# Substitutions in a minibinder against a Micromonosporaceae HTH gntR-type domain-containing protein

The target was an HTH gntR-type domain-containing protein from Micromonosporaceae.

Target sequence: MESTSACEGFRVGYRGPLWRSIREDLRHKISVGTYPPGTKIPSTRELADHYETSPVTVRRAIDTMIELGELVGRQGIGVFVPGADESSPR

Starting binder sequence: PPPPTPEELDDMLTELINAVHLMAKRGASVEAIGEVGQRALGVAPKVPDGLELLRALFQVVQKRWPDDPELQRLSRRMIAEIERAMRAMQ

Here is the predicted structure of the unmutated complex.
Amino acid sequence: MESTSACEGFRVGYRGPLWRSIREDLRHKISVGTYPPGTKIPSTRELADHYETSPVTVRRAIDTMIELGELVGRQGIGVFVPGADESSPR
Amino acid sequence: PPPPTPEELDDMLTELINAVHLMAKRGASVEAIGEVGQRALGVAPKVPDGLELLRALFQVVQKRWPDDPELQRLSRRMIAEIERAMRAMQ
């Protein structure tokens, strides 16, 4: 194994994907319709379990996407994919 | 070798944060978790908002495992050290 193995050497196997990789995977799932416009994505805890990572890392990916307008946070309700009118027509 | 780039430092911190969380979830010893937490504390000041991210990690650990006295003690110690480091940067 190459590249990012440096952190794998300590206690091995307890690394998860980088927050940028989570962001790219979420973008992909939105683009292919796994998370349709106007729908809620899974919670931060559910995503952390899925990606085998910490909720801090997932929240970081989500917060950058909200800042960019790719997701919409609704306090106490969840995080949503923008509706067709909110993101881009087509 | 050249010093790590800002992106490499961010990646290192993310991997260490994920490792702490996954080790706690999988029942690793508090000694092992603490060693990884200490490595993360060495990296966090070099990452924008890195100390805040690391503090958030241990706050998540406290909320996720409120009845684990060893994790609670570790998390309190780490948060105190993180907050001391934050003040030292002022």

Every structure and binding effect described here was predicted by computation rather than measured.

## T14D+A19E

In the binder's first helix, T14 rested against target L18, and A19 against target F10 and Y14. With T14D+A19E, predicted binding improved greatly over the starting binder, and this became the working design.

The binder shifted, giving up a few contacts elsewhere. D14 still touched target L18 and added hydrogen bonds to the W19 backbone and T57, while E19 hydrogen-bonded to the target's Y14 backbone. Carboxylates are good partners for backbone NH groups, which may explain the gain, although this design did not separate the two substitutions.

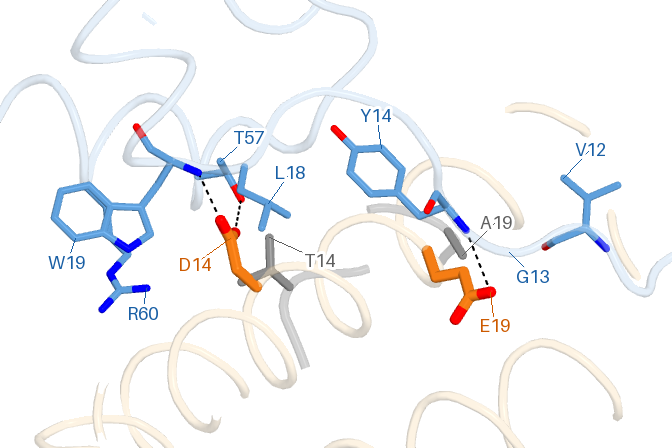
T14D+A19E, with old side chains in gray, new ones in orange and target residues, including Y14, L18, W19 and T57, in blue. Here and below, any dashes link polar atoms that lie close in one sampled model; the text counts only contacts that most of the models share.

## I17K+E19Q

Binder I17 lay against target V56, and E19 contacted target G13 and Y14. Carrying I17K+E19Q, the binder was predicted to attach far less firmly than the working design.

No reliable bound arrangement emerged. A charged lysine beside the target's nonpolar V56 could be costly, but E19Q may also have contributed.

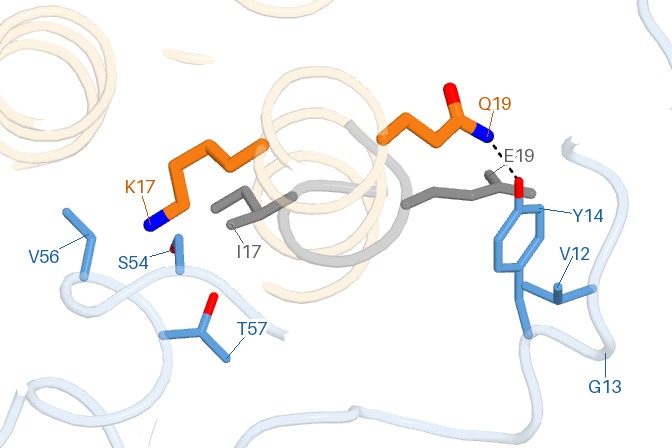
I17K+E19Q, shown with target G13, Y14, S54 and V56.

## L53G

L53, in the binder's third helix, leaned on target V56 and R60. The L53G substitution was predicted to leave the binder much less able to bind.

Glycine only grazed V56, the binder moved, and its E19 no longer packed against target Y14. Removing the leucine probably cost nonpolar contact, and flexible glycine may also have weakened the helix.

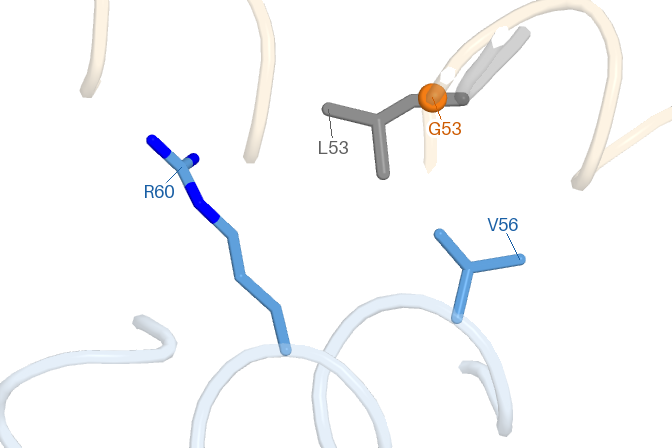
L53G beside target V56 and R60.

## H21D+M23F

Binder H21 sat against target S54 and P55, whereas M23 had no lasting contact with the target. After H21D+M23F, the modelled binder held on far more loosely than the working design did.

The binder could not be placed with confidence. Losing the histidine ring against the target's proline is a plausible cause, though a bulky phenylalanine could also have disturbed the binder's own packing.

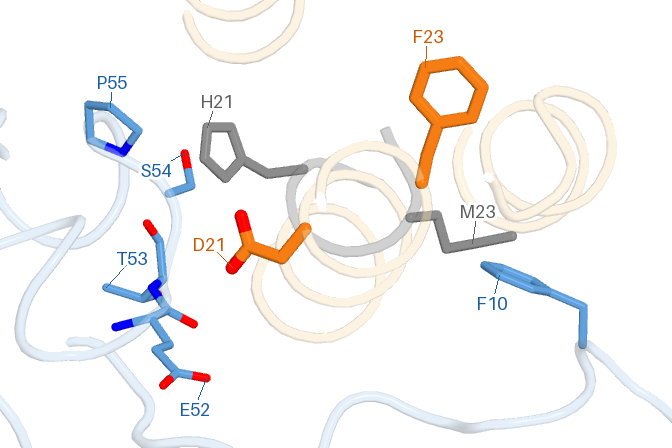
H21D+M23F laid onto the working design's pose, with target F10, E52, S54 and P55.

## H21R

Binder H21, the neighbour of target S54 and P55, was next replaced alone. The calculations gave reason to expect that H21R would make binding much weaker.

Again there was no dependable model of the complex. This isolated position 21 as sensitive, perhaps because a compact ring fits there better than a charged side chain.

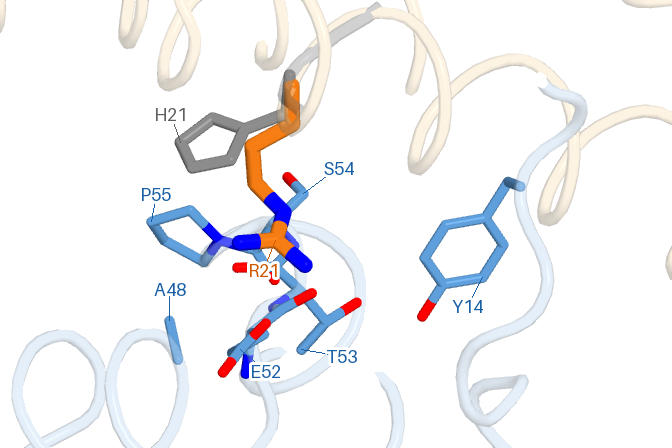
H21R laid onto the working design's pose, near target E52, T53, S54 and P55.

## D14P+A28N

Binder D14 touched target L18 and hydrogen-bonded to W19 and T57, while A28, in a binder loop, made no consistent contact. Much weaker binding was computed for D14P+A28N.

The binding mode was unresolved. Proline seems the likelier cause, since it cannot make the aspartate's hydrogen bonds and tends to break helices, but it was not tested alone.

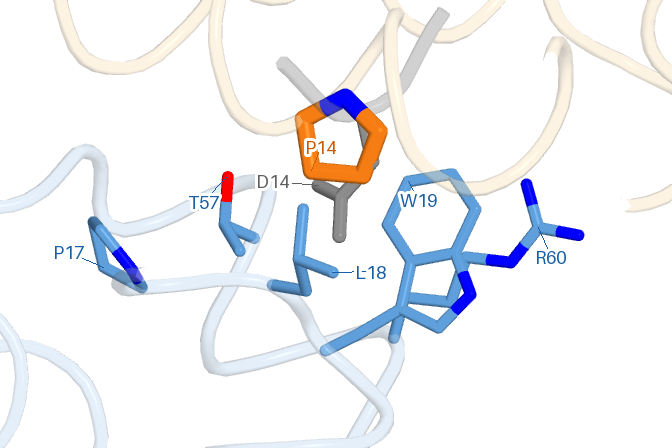
D14P with target P17, L18, W19, T57 and R60.

## D10N

D10, in the binder's first helix, formed a hydrogen bond with target W19 and a salt bridge with target R60. With D10N, predicted binding deteriorated sharply relative to the working design.

Asparagine hydrogen-bonded to both residues but could not form the salt bridge, and a new one between binder E7 and target R20 did not compensate. Because aspartate and asparagine are similar in size, the lost negative charge probably mattered near these target arginines.

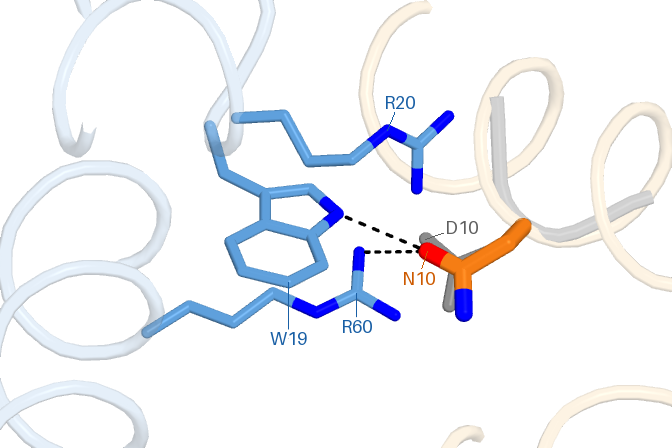
D10N beside target W19, R20 and R60.

## E19A+R39A

Binder E19 lay along target G13 and Y14 and bonded to the Y14 backbone. R39, in the binder's second helix, had no stable target contact. Carrying E19A+R39A, the binder was expected to attach less firmly.

A19 only brushed target V12 and Y14, and A39 gained no steady contact. The missing backbone hydrogen bond is the simplest explanation, although an effect of R39A cannot be excluded.

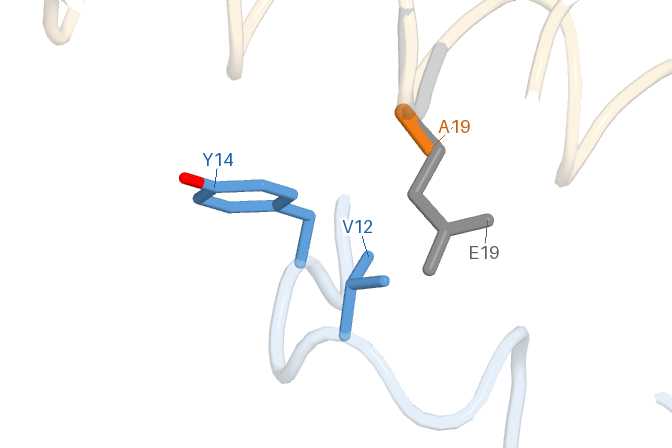
E19A near target V12 and Y14, with the old binder laid onto the new pose.

## E19Q+A56T

Binder E19 held the target's Y14 backbone, and A56, in the third helix, just reached target V56. The E19Q+A56T design was predicted to be less able to bind.

Q19 rested on target F10 and Y14 without the backbone bond. T56 settled against target V56, but binder L53 lost its contact there, and polar contacts around binder D14 and N18 rearranged. A neutral amide may hold the target loop less well than a carboxylate, though either substitution could have been responsible.

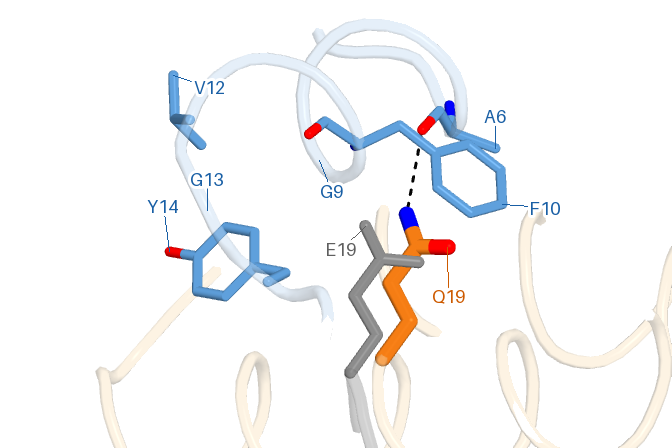
E19Q with target F10, V12, G13 and Y14.

## E15M+R64E

Binder E15 lay against target L18, and R64, in the third helix, sat near the like-charged target R45. After E15M+R64E, the binder was predicted to hold on more tightly, and both substitutions joined T14D+A19E in the working design.

M15 nestled against target F10 and V12, while E64 made only glancing contact with target P55. Binder N18 regained a hydrogen bond to target S54, and L53 drew away from target V56. The gain could reflect better nonpolar packing, relief of charge repulsion, or both.

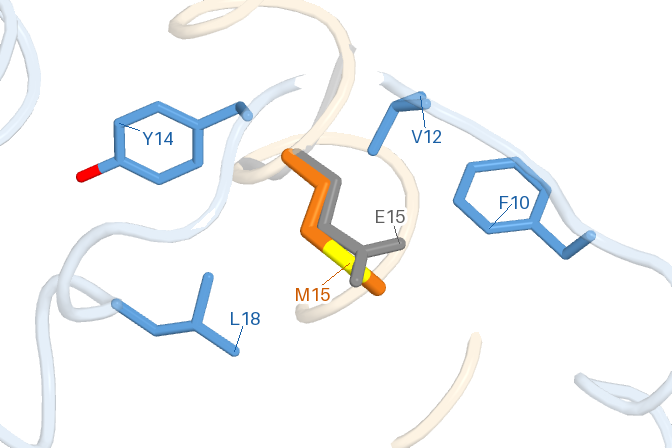
E15M among target F10, V12, Y14 and L18, with the old binder laid onto the new pose.

## E19V

In the new working design, binder E19 lay along target V12, G13 and Y14, hydrogen-bonding to the backbone of the latter two. There was reason to expect weaker binding from E19V.

Valine scarcely reached V12 and Y14, and binder M12 and M15 both lost their packing against target F10. This suggests that the glutamate's hydrogen bonds also helped position the target loop for neighbouring nonpolar contacts.

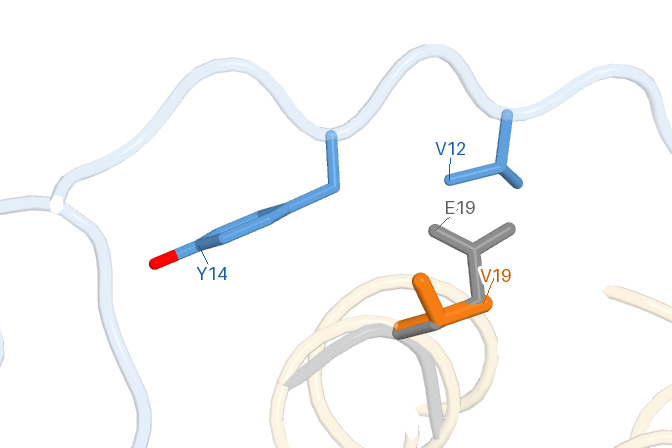
E19V near target V12 and Y14, with the old binder laid onto the new pose.

## E19F+E64K

Binder E19 gripped the backbone of the target loop, whereas E64 lightly touched target P55. Far weaker binding was computed for E19F+E64K.

F19 found no lasting contact, and K64 only skimmed target D49. Binder D11, M12 and N18 also lost contacts, despite gains at E7 and L53. The ring apparently could not replace the glutamate's hydrogen bonds, and returning a positive charge to position 64 may have added to the loss.

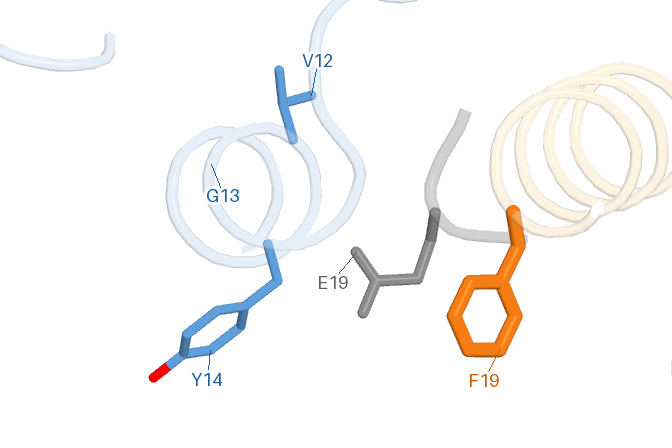
E19F with target V12, G13 and Y14.

## D14T

Binder D14, which touched target L18 and bonded to the W19 backbone and T57, was returned to its starting threonine. Relative to the working design, predicted binding deteriorated.

T14 retained only the L18 contact, and a new hydrogen bond from binder N18 to target Y14 did not make up the difference. This reversion isolated a benefit of aspartate over threonine, probably from engaging target W19 and T57.

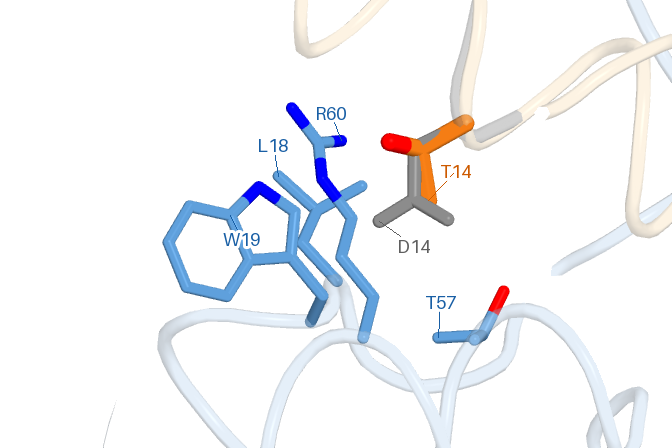
D14T beside target L18, W19, T57 and R60.

## M15V+E19S

Binder M15 pressed against target F10 and V12, and E19 bonded to the backbone of target G13 and Y14. Carrying M15V+E19S, the binder was predicted to attach less firmly.

The binder shifted, leaving V15 in marginal contact with target Y14 and L18, and S19 with target V12 and Y14. Binder M12 also parted from target F10. Both new side chains were probably too short to hold the loop.

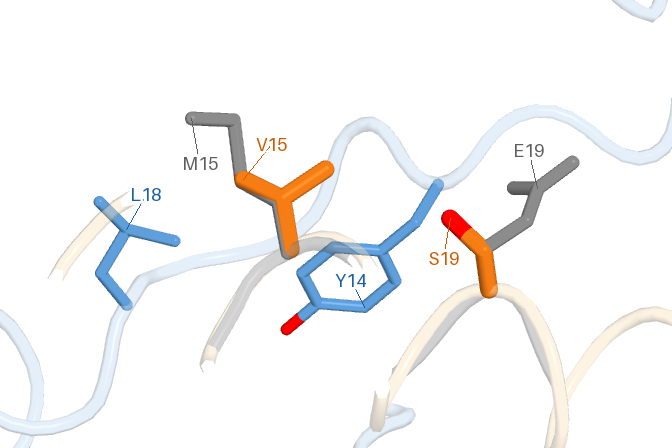
M15V+E19S near target Y14 and L18, with the old binder laid onto the new pose.

## D10E+V20I

Binder D10 now formed salt bridges with target R20 and R60 as well as its hydrogen bond to W19. Binder V20 had no regular target contact. The D10E+V20I design was predicted to be far less able to bind.

No trustworthy complex was obtained, so contacts could not explain the result. Glutamate keeps the charge but may be too long, or the larger isoleucine may have crowded the binder's helices.

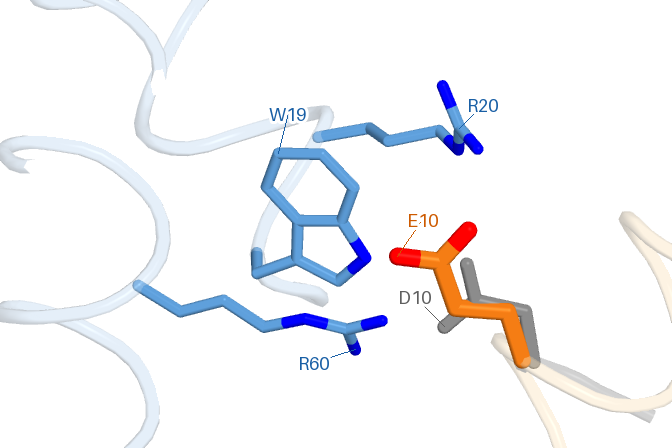
D10E laid onto the working design's pose, with target W19, R20 and R60.

## D10R

Binder D10, the partner of target W19, R20 and R60, was changed to arginine. After D10R, the binder was expected to hold on far more loosely than the working design.

Its position on the target was left uncertain. Repulsion from the target's arginines is a likely reason, consistent with the cost of neutralising this position in D10N.

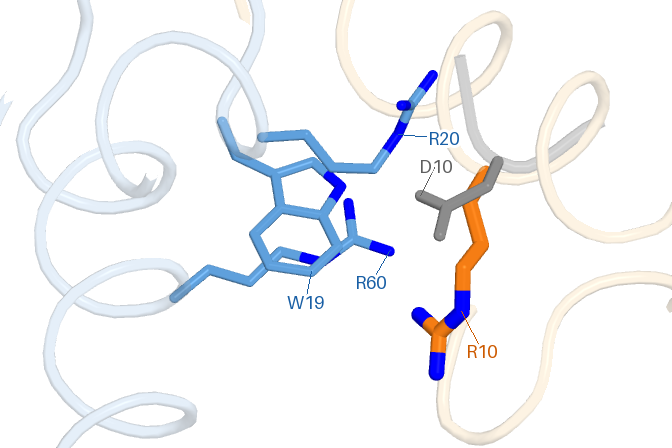
D10R with target W19, R20 and R60.

## D14F

Binder D14 lay against target L18 and W19, with hydrogen bonds to the W19 backbone and T57. Tighter binding was computed for D14F, and it entered the working design.

The ring gave up those hydrogen bonds and packed against target W19, V56, T57 and R60. Binder D10 lost its salt bridge to target R60, and L53 its contact with the same residue. Broad burial of the aromatic ring apparently outweighed these losses. Aspartate and phenylalanine thus both engaged W19 and T57, by different chemistry, where threonine had not.

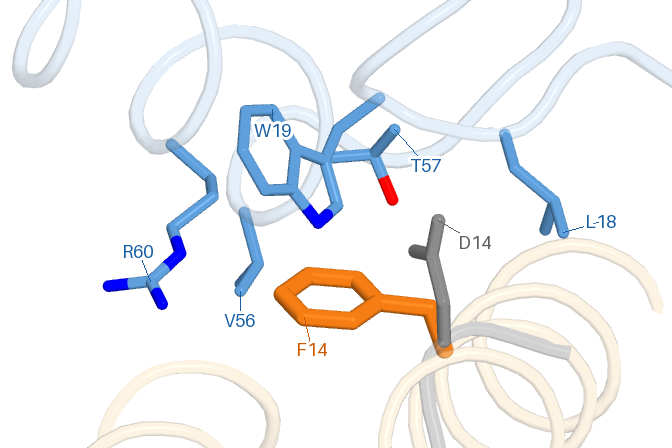
D14F among target L18, W19, V56, T57 and R60.

## T14F+E15M+A19E+R64E

The best design overall carried T14F+E15M+A19E+R64E relative to the starting binder. It was predicted to bind far better than the start, and its interface was modelled with confidence.

Final sequence: PPPPTPEELDDMLFMLINEVHLMAKRGASVEAIGEVGQRALGVAPKVPDGLELLRALFQVVQKEWPDDPELQRLSRRMIAEIERAMRAMQ

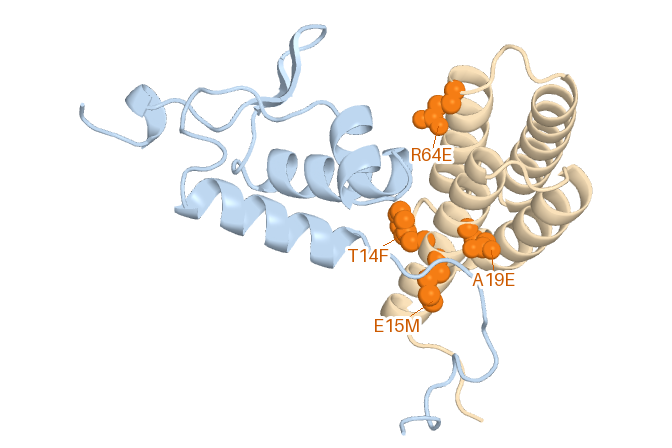
The whole final complex, with the target in pale blue, the binder in pale orange and side chains that differ from the start as orange spheres.

The predictions favored a binder whose first helix carried most of the interface. At binder position 14 they preferred an aromatic ring against target W19, V56, T57 and R60, followed by aspartate and then threonine. At position 19 they favored glutamate, which reached the backbone of target G13 and Y14. They also favored keeping aspartate at 10, near target W19 and the arginines, and histidine at 21, against target S54 and P55. Binder N18, never varied, hydrogen-bonded to target T53, S54 and T57.

Methionine at binder position 15, against target F10 and V12, and glutamate in place of arginine at 64 were favored as a pair. Leucine was preferred to glycine at 53, although it had no steady target contact in the final complex.

The predictions argued against a neutral amide or a positive charge at binder position 10, valine at 19 and arginine at 21. On the less direct evidence of paired substitutions, they also disfavored glutamate at 10, proline at 14, valine at 15, lysine at 17 or 64, aspartate at 21, and every other replacement tried for the glutamate at 19.